Target, phosphoribosyl-ATP pyrophosphatase from Cutibacterium acnes: MSKTFEELFAELAIKSQTRPAGSGTVEELDRGVHAIGKKIVEEASEVWMAAEHEGNERLAEEICQEIYHLQVMMIKQGLSLDDVYKHL

Starting nanobody, numbered sequentially along its chain: QVQLQESGGGLVQPGGSLRLSCAASGLTSSNMVLGWFRQAPGKEREFVAMILWGGSATDYADSVKGRFTISRDNGKNTVYLQMDSLKPEDTAVYYCAALESVTPGFRNPEMYSSWGQGTQVTVSS

Folding the sequences together gives this model.
């Protein structure tokens, strides 16, 4: 079953509050803005390389990872979805 | 404008069950949140449960997890709070509330812009 952008964000927001043991999201949040930012930049390069060399299935996977890390940054900084959407 | 109306409160013995309903109108976005809060005499409003309006993501306060279930009626714009194994500590006015856009702060009542009138739940001891 596929998640939407909004459903994923709600799940990450919930995880930030419930803080389940062993959660990679909670670990990334606790490492802070610099660590999250590095993952965002790393994943942007993976998206680019996938588009150039690895085909659309890989590209879609990398875009999903980029979306995930962008959402982790939004959670870390306390943004709502509308805080971002209003700039679209 | 979001409008919310709670119903289903009442008196119940410890161990009993109640189902609260929140009839909602004016929710226009799938990223909105419908939450339940409660306020006992002399206490501040506290988070009980939430559901994402456009999906199935839910969360519960630790004090009610495993006993309460939030759900949504497809096509009727109604959210339910099924309350099982009720305890005297659950006695409170229960409020339905709407949050315009999901945020990590969804447990904070100050983030919610629209509120129902409340329904009294009393669990006799």
């Amino acid at each position: 079953m596929s998640k939407t952008f909004e459903e994923l964000f709600a799940e990450l927001a919930i995880k930030s509050q419930t803080r389940p043991a062993g959660s990679g999201t909670v670990e990334e949040l606790d490492r802070g803005v610099h660590a999250i930012g590095k993952k965002i930049v790393e994943e942007a390069s993976e998206v680019w390389m996938a588009a150039e060399h690895e085909g659309n299935e890989r590209l879609a996977e990398e875009i999903c990872q980029e979306i995930y890390h962008l959402q982790v940054m939004m959670i870390k900084q306390g943004l709502s979805l509308d805080d971002v959407y209003k700039h679209l | 404008q979001v409008q919310l109306q709670e119903s289903g409160g009442g008196l119940v013995q410890p161990g009993g069950s109640l189902r609260l309903s929140c009839a909602a109108s004016g929710l226009t976005s799938s990223n909105m949140v419908l939450g339940w809060f409660r306020q006992a005499p002399g206490k501040e409003r506290e988070f009980v449960a939430m559901i994402l309006w456009g999906g199935s993501a839910t969360d519960y306060a630790d004090s009610v997890k495993g006993r309460f279930t939030i759900s949504r009626d497809n096509g009727k714009n109604t959210v339910y709070l099924q309350m099982d194994s009720l305890k005297p500590e659950d006695t409170a006015v229960y409020y339905c509330a709407a949050l315009e856009s999901v945020t990590p702060g969804f447990r904070n009542p100050e983030m919610y812009s629209s509120w129902g009138q409340g329904t009294q739940v009393t669990v006799s001891s």

All structures and effects described here come from comparing computed models of the complex, not from measurement.

## Variant 1: D59E

Q: D59, in the binder's CDR2, rests against target I14. What does lengthening it to glutamate do?

A: Predicted binding is weaker, and the starting design remains the parent. The variant cannot be placed reliably on the target. Since the charge is unchanged, the extra methylene may simply fit poorly beside the hydrophobic I14.

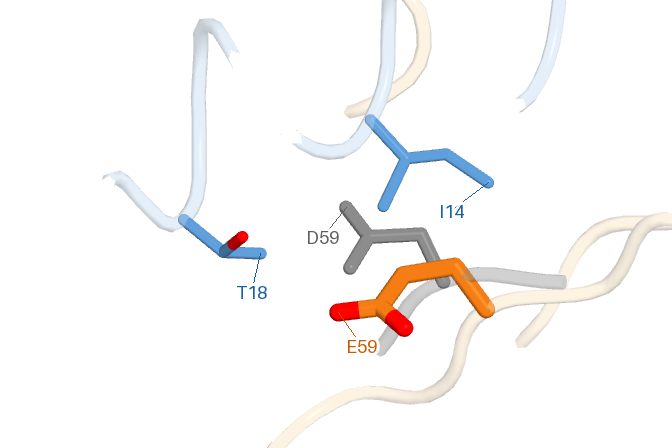
D59E near target I14 and T18, with the old side chain in gray, the new one in orange and target residues in blue. In every panel, a dashed line is a polar contact in that particular model; the description keeps to bonds found in a majority of the models.

## Variant 2: G55I

Q: Binder G55 in CDR2 only grazes target E7. How does isoleucine fare here?

A: It is predicted to be highly damaging, and no dependable bound arrangement emerges. Glycine allows backbone angles that a β-branched residue resists, so the loop may need it to turn.

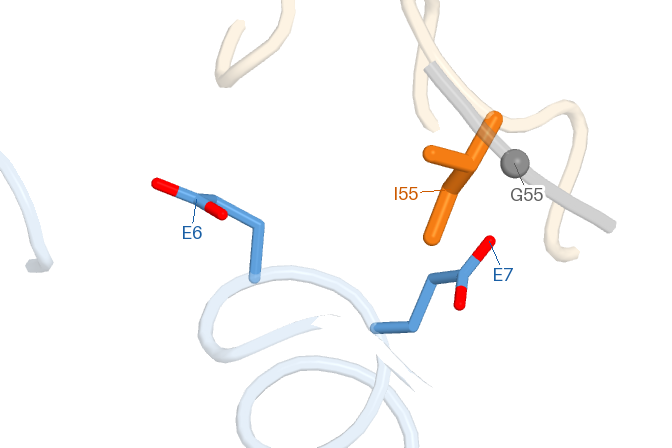
G55I beside target E6 and E7.

## Variant 3: L52I

Q: Binder L52 in CDR2 lies against E7 and A10 on a target helix. What follows from exchanging it for its isomer, isoleucine?

A: The variant is expected to be a much weaker binder, and its position on the target is uncertain. Size and hydrophobicity hardly change, which points to shape: a branch next to the backbone probably suits this site badly.

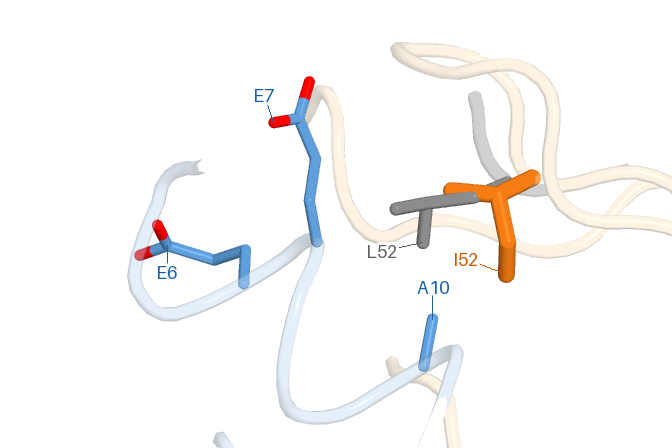
L52I with target E6, E7 and A10.

## Variant 4: R107Q

Q: In the binder's CDR3, R107 leans on target Q17. What is the effect of a shorter, uncharged glutamine?

A: The substitution is predicted to be deleterious. Arginine's reach or its charge may help against this acidic target, but without a trustworthy model of the complex the cause stays open.

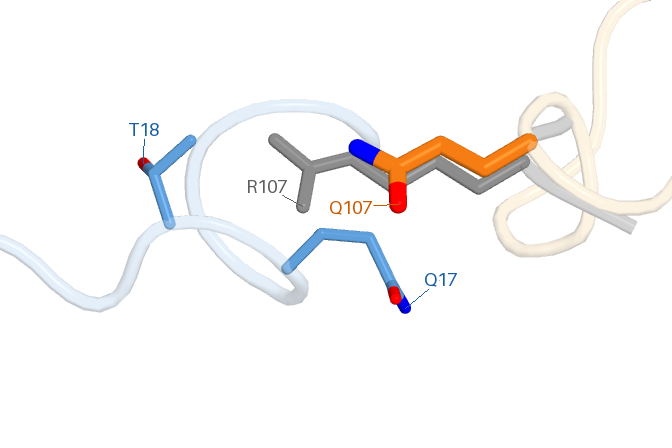
R107Q near target Q17 and T18.

## Variant 5: S56T+V102R

Q: Binder S56 in CDR2 hydrogen-bonds to target E7 through both backbone and side chain. V102 in CDR3 sits among target F9, A10 and L81, sharing a backbone hydrogen bond with L81. What happens with threonine and arginine, respectively?

A: Predicted binding is far weaker, with no convincing placement. A long, charged arginine in a hydrophobic patch is the likelier culprit, although the threonine could also disturb the bonds to E7.

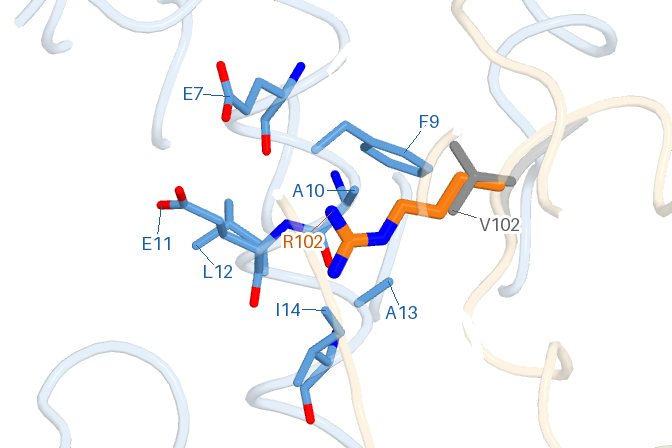
V102R laid onto the parent's pose, among target residues including F9, A10 and A13.

## Variant 6: G105Y

Q: Binder G105 in CDR3 makes no consistent contact with the target. What does a tyrosine do in its place?

A: It is predicted to be beneficial, and G105Y joins the parent. Y105 lies against G78 in a target loop. Glycine leaves the target's backbone exposed there, plausibly offering a flat surface for the ring.

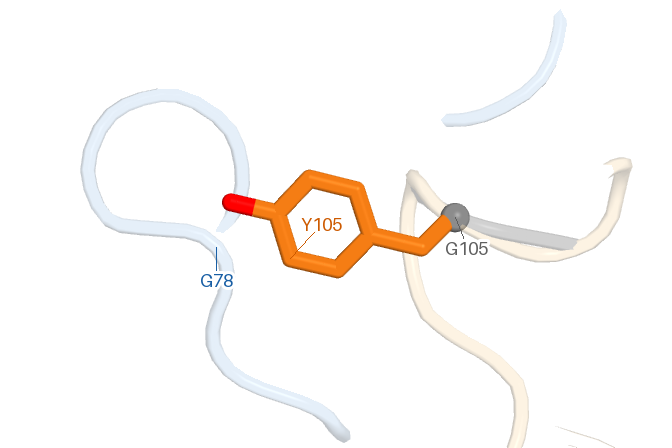
G105Y next to target G78.

## Variant 7: L52F

Q: Binder L52 touches target E7 and A10. How does an aromatic phenylalanine compare?

A: This variant is expected to be a much stronger binder and becomes the parent. F52 contacts target E6 and A10, and binder M50 now reaches target I14. The broad ring probably covers the helix better around the small A10, while avoiding isoleucine's branch near the backbone.

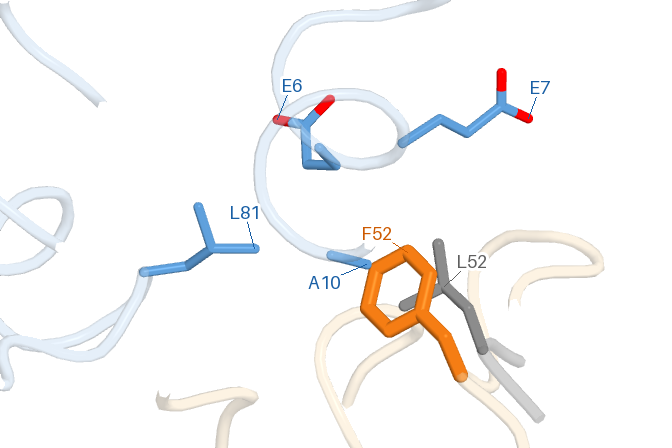
L52F with target E6, E7, A10 and L81.

## Variant 8: T103I

Q: Binder T103 in CDR3 rests on target S80. What comes of a larger, nonpolar isoleucine?

A: Predicted binding is weaker, so threonine stays. I103 keeps the S80 contact and adds target G78, but touching more does not mean fitting better. Its bulk may crowd this target loop.

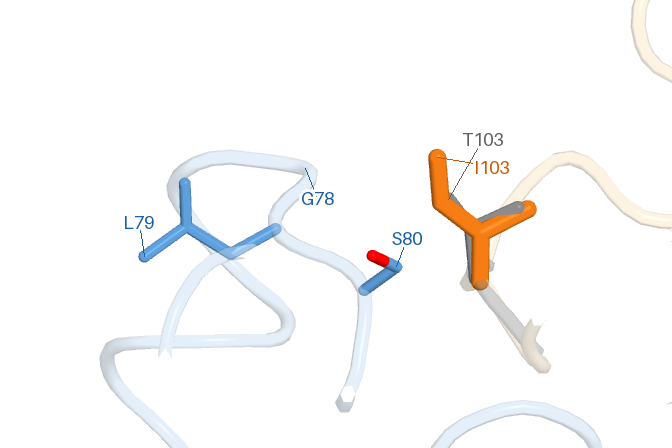
T103I beside target G78, L79 and S80.

## Variant 9: F52Y+R107L

Q: Binder F52 covers target E6 and A10, while R107 only brushes target Q17 and T18 in this parent. What if they become tyrosine and leucine?

A: The pair is predicted to be strongly deleterious. Y52 touches target E6, E7 and A10, L107 meets Q17, and binder N31 loses its hydrogen bond to target D82. The added hydroxyl may shift the binder, or losing arginine may be costly, as with R107Q. The effects cannot be separated.

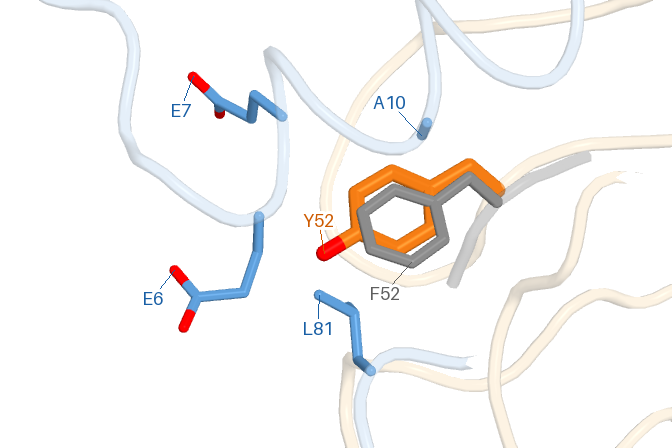
F52Y with target E6, E7, A10 and L81.

## Variant 10: N31K

Q: Binder N31 in CDR1 contacts target L81 and hydrogen-bonds to D82. How does lysine fare next to that acidic residue?

A: The variant is expected to be a weaker binder. K31 forms a salt bridge with D82 and lies along target L81, D82 and Y85, so the contacts do not explain the result. Perhaps the ion pair fails to repay the cost of desolvating and ordering a flexible lysine.

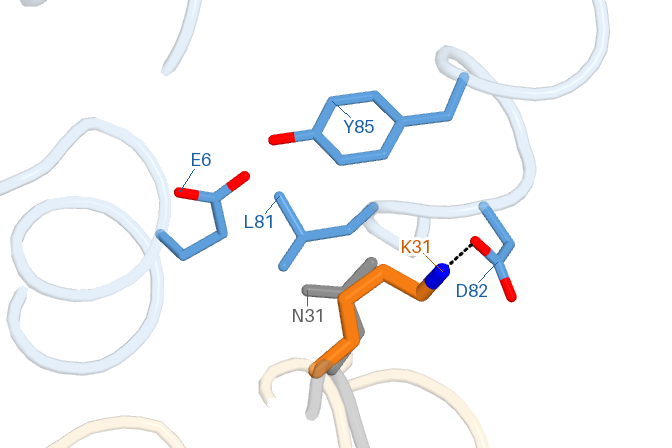
N31K near target L81, D82 and Y85.

## Variant 11: V102A

Q: Binder V102 nestles against target F9, A10 and L81. What does trimming it to alanine do?

A: The trim is predicted to be damaging. A102 retains the backbone hydrogen bond with L81, but its packing is reduced to F9. Valine's methyl groups appear to fill hydrophobic space that alanine leaves empty.

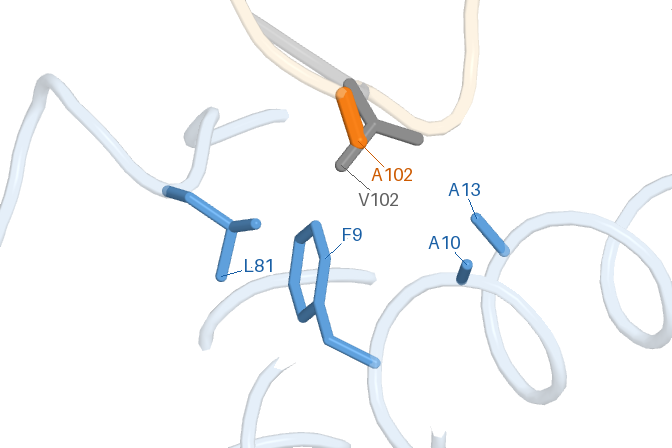
V102A among target F9, A10, A13 and L81.

## Variant 12: A57G+T103S

Q: Binder A57 in CDR2 skims target A10, E11 and I14, and T103 sits on target S80. What happens when each loses a methyl group?

A: The pair is predicted to be neutral and is not carried forward. G57 still grazes I14, and S103 keeps the S80 contact. Neither methyl seems important, unless their effects cancel.

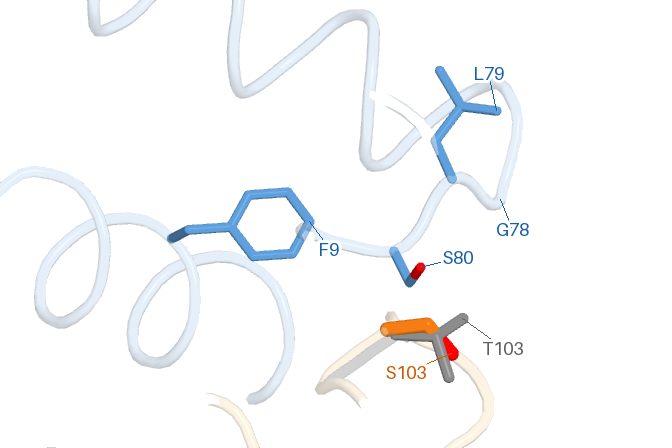
T103S with target F9, G78, L79 and S80.

## Variant 13: S101K+P104H

Q: In the binder's CDR3, S101 touches target D82 and hydrogen-bonds to the backbone of L81 and D82. P104 fits against target I75 and G78, with its backbone bonded to Q17. How do lysine and histidine fare at these sites?

A: Predicted binding is much weaker, and the complex cannot be modelled with confidence. Lysine lacks serine's short hydroxyl arm, and histidine lacks proline's compact rigidity. Either loss could be responsible.

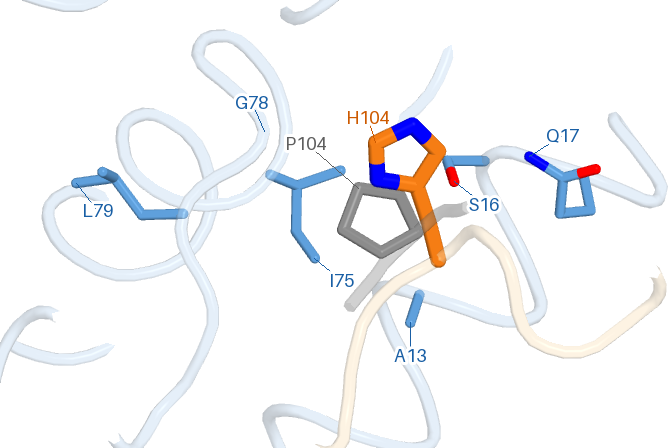
P104H among target residues including Q17, I75 and G78.

## Variant 14: G55K

Q: Binder G55 lies at the fringe of target E7. What is the effect of a positively charged lysine there?

A: It is predicted to be severely deleterious. K55 does contact E7, but without a salt bridge, and the hydrogen bond from binder N31 to target D82 disappears. Together with G55I, this suggests that the loop depends on glycine's backbone freedom or small size.

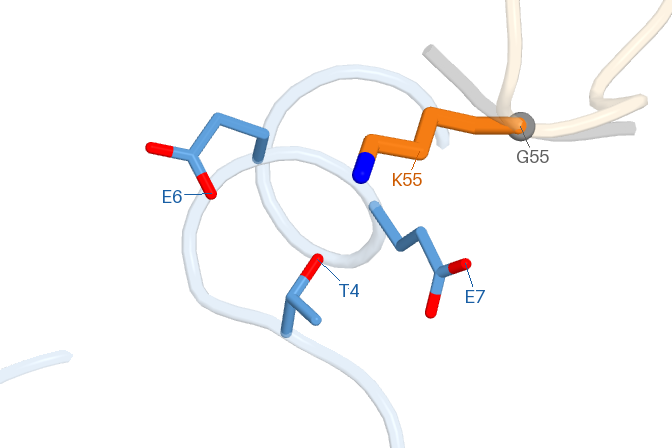
G55K near target T4, E6 and E7.

## Variant 15: T103G+F106Y

Q: Binder T103 contacts target S80, and F106, also in CDR3, spans target A13, I14 and Q17. What results from removing the first side chain and adding a hydroxyl to the second?

A: The combination is predicted to be advantageous, and both substitutions enter the parent. G103 lightly touches target F9, A13, L79 and S80, while Y106 keeps phenylalanine's partners. Glycine may let CDR3 settle more comfortably, or the hydroxyl may suit a partly exposed ring. Neither is tested alone, so neither can take the credit.

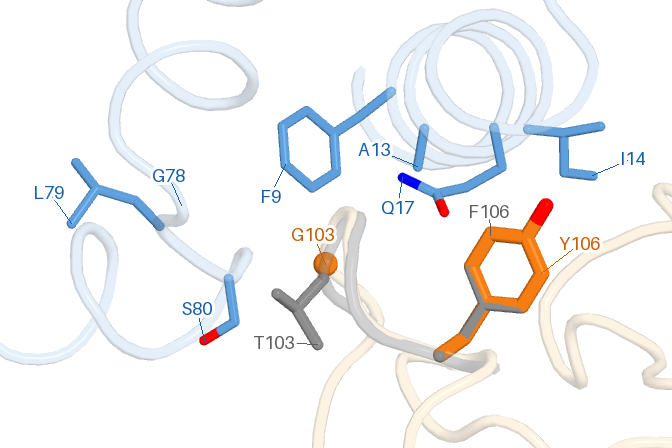
T103G+F106Y with target residues including A13, I14, Q17 and S80.

## Variant 16: S101T

Q: Binder S101 hydrogen-bonds to the target backbone at L81 and D82. How does threonine, which also has a hydroxyl, compare?

A: This variant is expected to be a weaker binder. T101 keeps its contact and bond with D82 but loses the bond to L81, while binder F52 gains contact with target E7. The extra methyl probably turns the hydroxyl away from its best position.

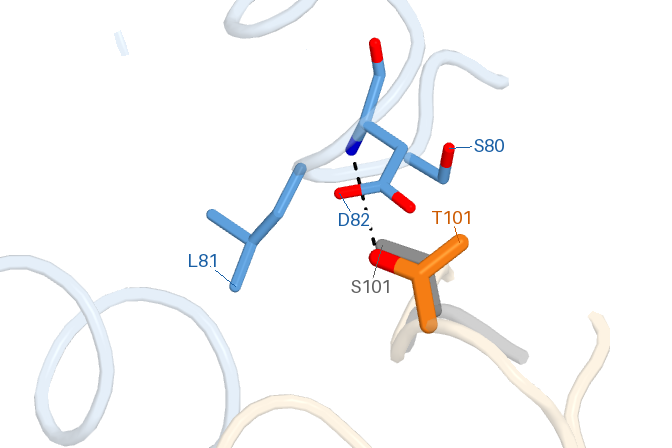
S101T beside target S80, L81 and D82.

## Variant 17: F52M

Q: The ring of binder F52 lies over target E6 and A10. What does a flexible methionine do instead?

A: Predicted binding is weaker. M52 retains only A10, binder M50 loses target I14, and binder V102 loses target A10. The rigid ring apparently helps seat other parts of the interface as well as making its own contacts.

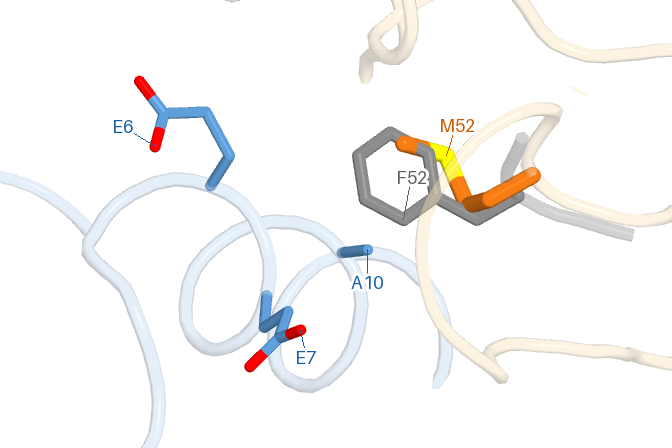
F52M with target E6, E7 and A10.

## Variant 18: S101N

Q: Binder S101 sits against target D82, bonded to the backbone there and at L81. What if asparagine's amide replaces its hydroxyl?

A: The substitution is predicted to be very damaging. N101 still touches D82, but the hydrogen bonds are gone. Given the milder loss with threonine, the site seems to need a small hydroxyl in a precise position.

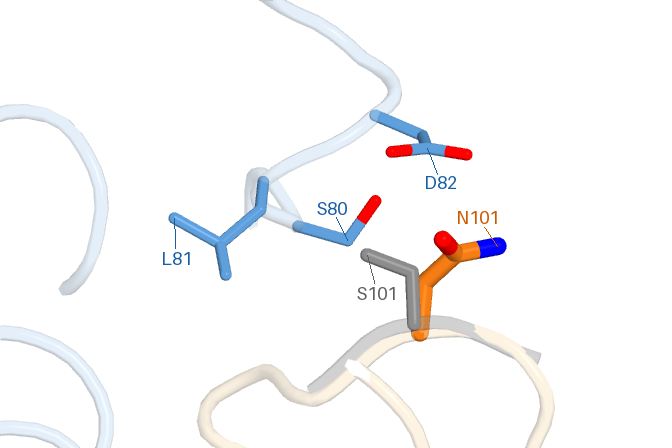
S101N beside target S80, L81 and D82.

## Variant 19: P104E

Q: Binder P104 tucks against target I75 and G78, and its backbone hydrogen-bonds to target Q17. How does glutamate fare?

A: The variant is expected to be a far weaker binder, with no reliable bound structure. Glutamate likely brings charge into a nonpolar spot and loosens a loop that proline holds in shape, a reading also consistent with the variant containing P104H.

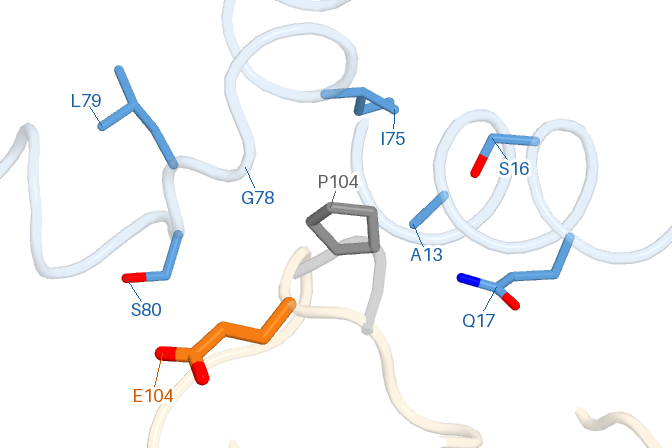
P104E among target residues including Q17, I75 and G78.

## The final design

The best design is variant 15, which carries L52F+T103G+G105Y+F106Y. Its interface is modelled with confidence, and its predicted binding is much stronger than that of the starting nanobody.

Final sequence: QVQLQESGGGLVQPGGSLRLSCAASGLTSSNMVLGWFRQAPGKEREFVAMIFWGGSATDYADSVKGRFTISRDNGKNTVYLQMDSLKPEDTAVYYCAALESVGPYYRNPEMYSSWGQGTQVTVSS

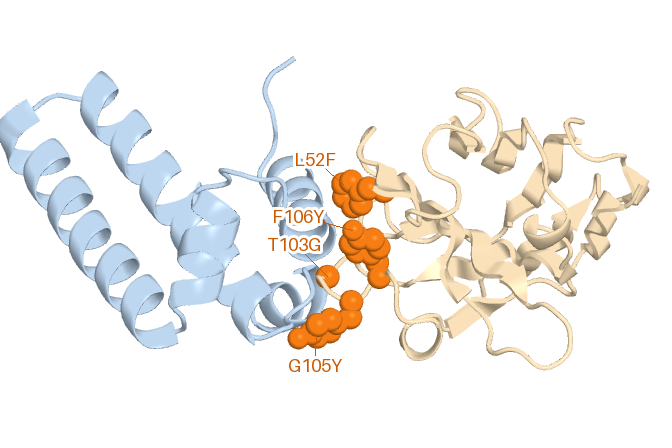
The final complex, with the target in pale blue, the binder in pale orange and side chains that differ from the start as orange spheres.

## What this target wants

The predictions favor a binder that covers the target helix from E6 to Q17 and grips the stretch from I75 to D82. In the binder's CDR3, that means serine at 101 to bond with the target backbone, valine at 102 to fill the patch formed by target F9, A10 and L81, and proline at 104 against target I75 and G78.

Aromatic rings are favored around this core: binder F52 over target E6 and A10, Y105 on target G78, and a ring at 106 across target A13, I14 and Q17. Binder position 103 appears to prefer a small residue, although glycine's predicted benefit is seen only alongside F106Y. At the binder's edges, N31, G55, D59 and R107 do better than the replacements tried.

The predictions argue against β-branching at binder position 52, large side chains at 55, anything bigger than serine at 101, and probably charge at 102 or 104. They also caution against adding lysine merely because an acidic target residue is near, since close fit seems to matter more here than an extra charge pair.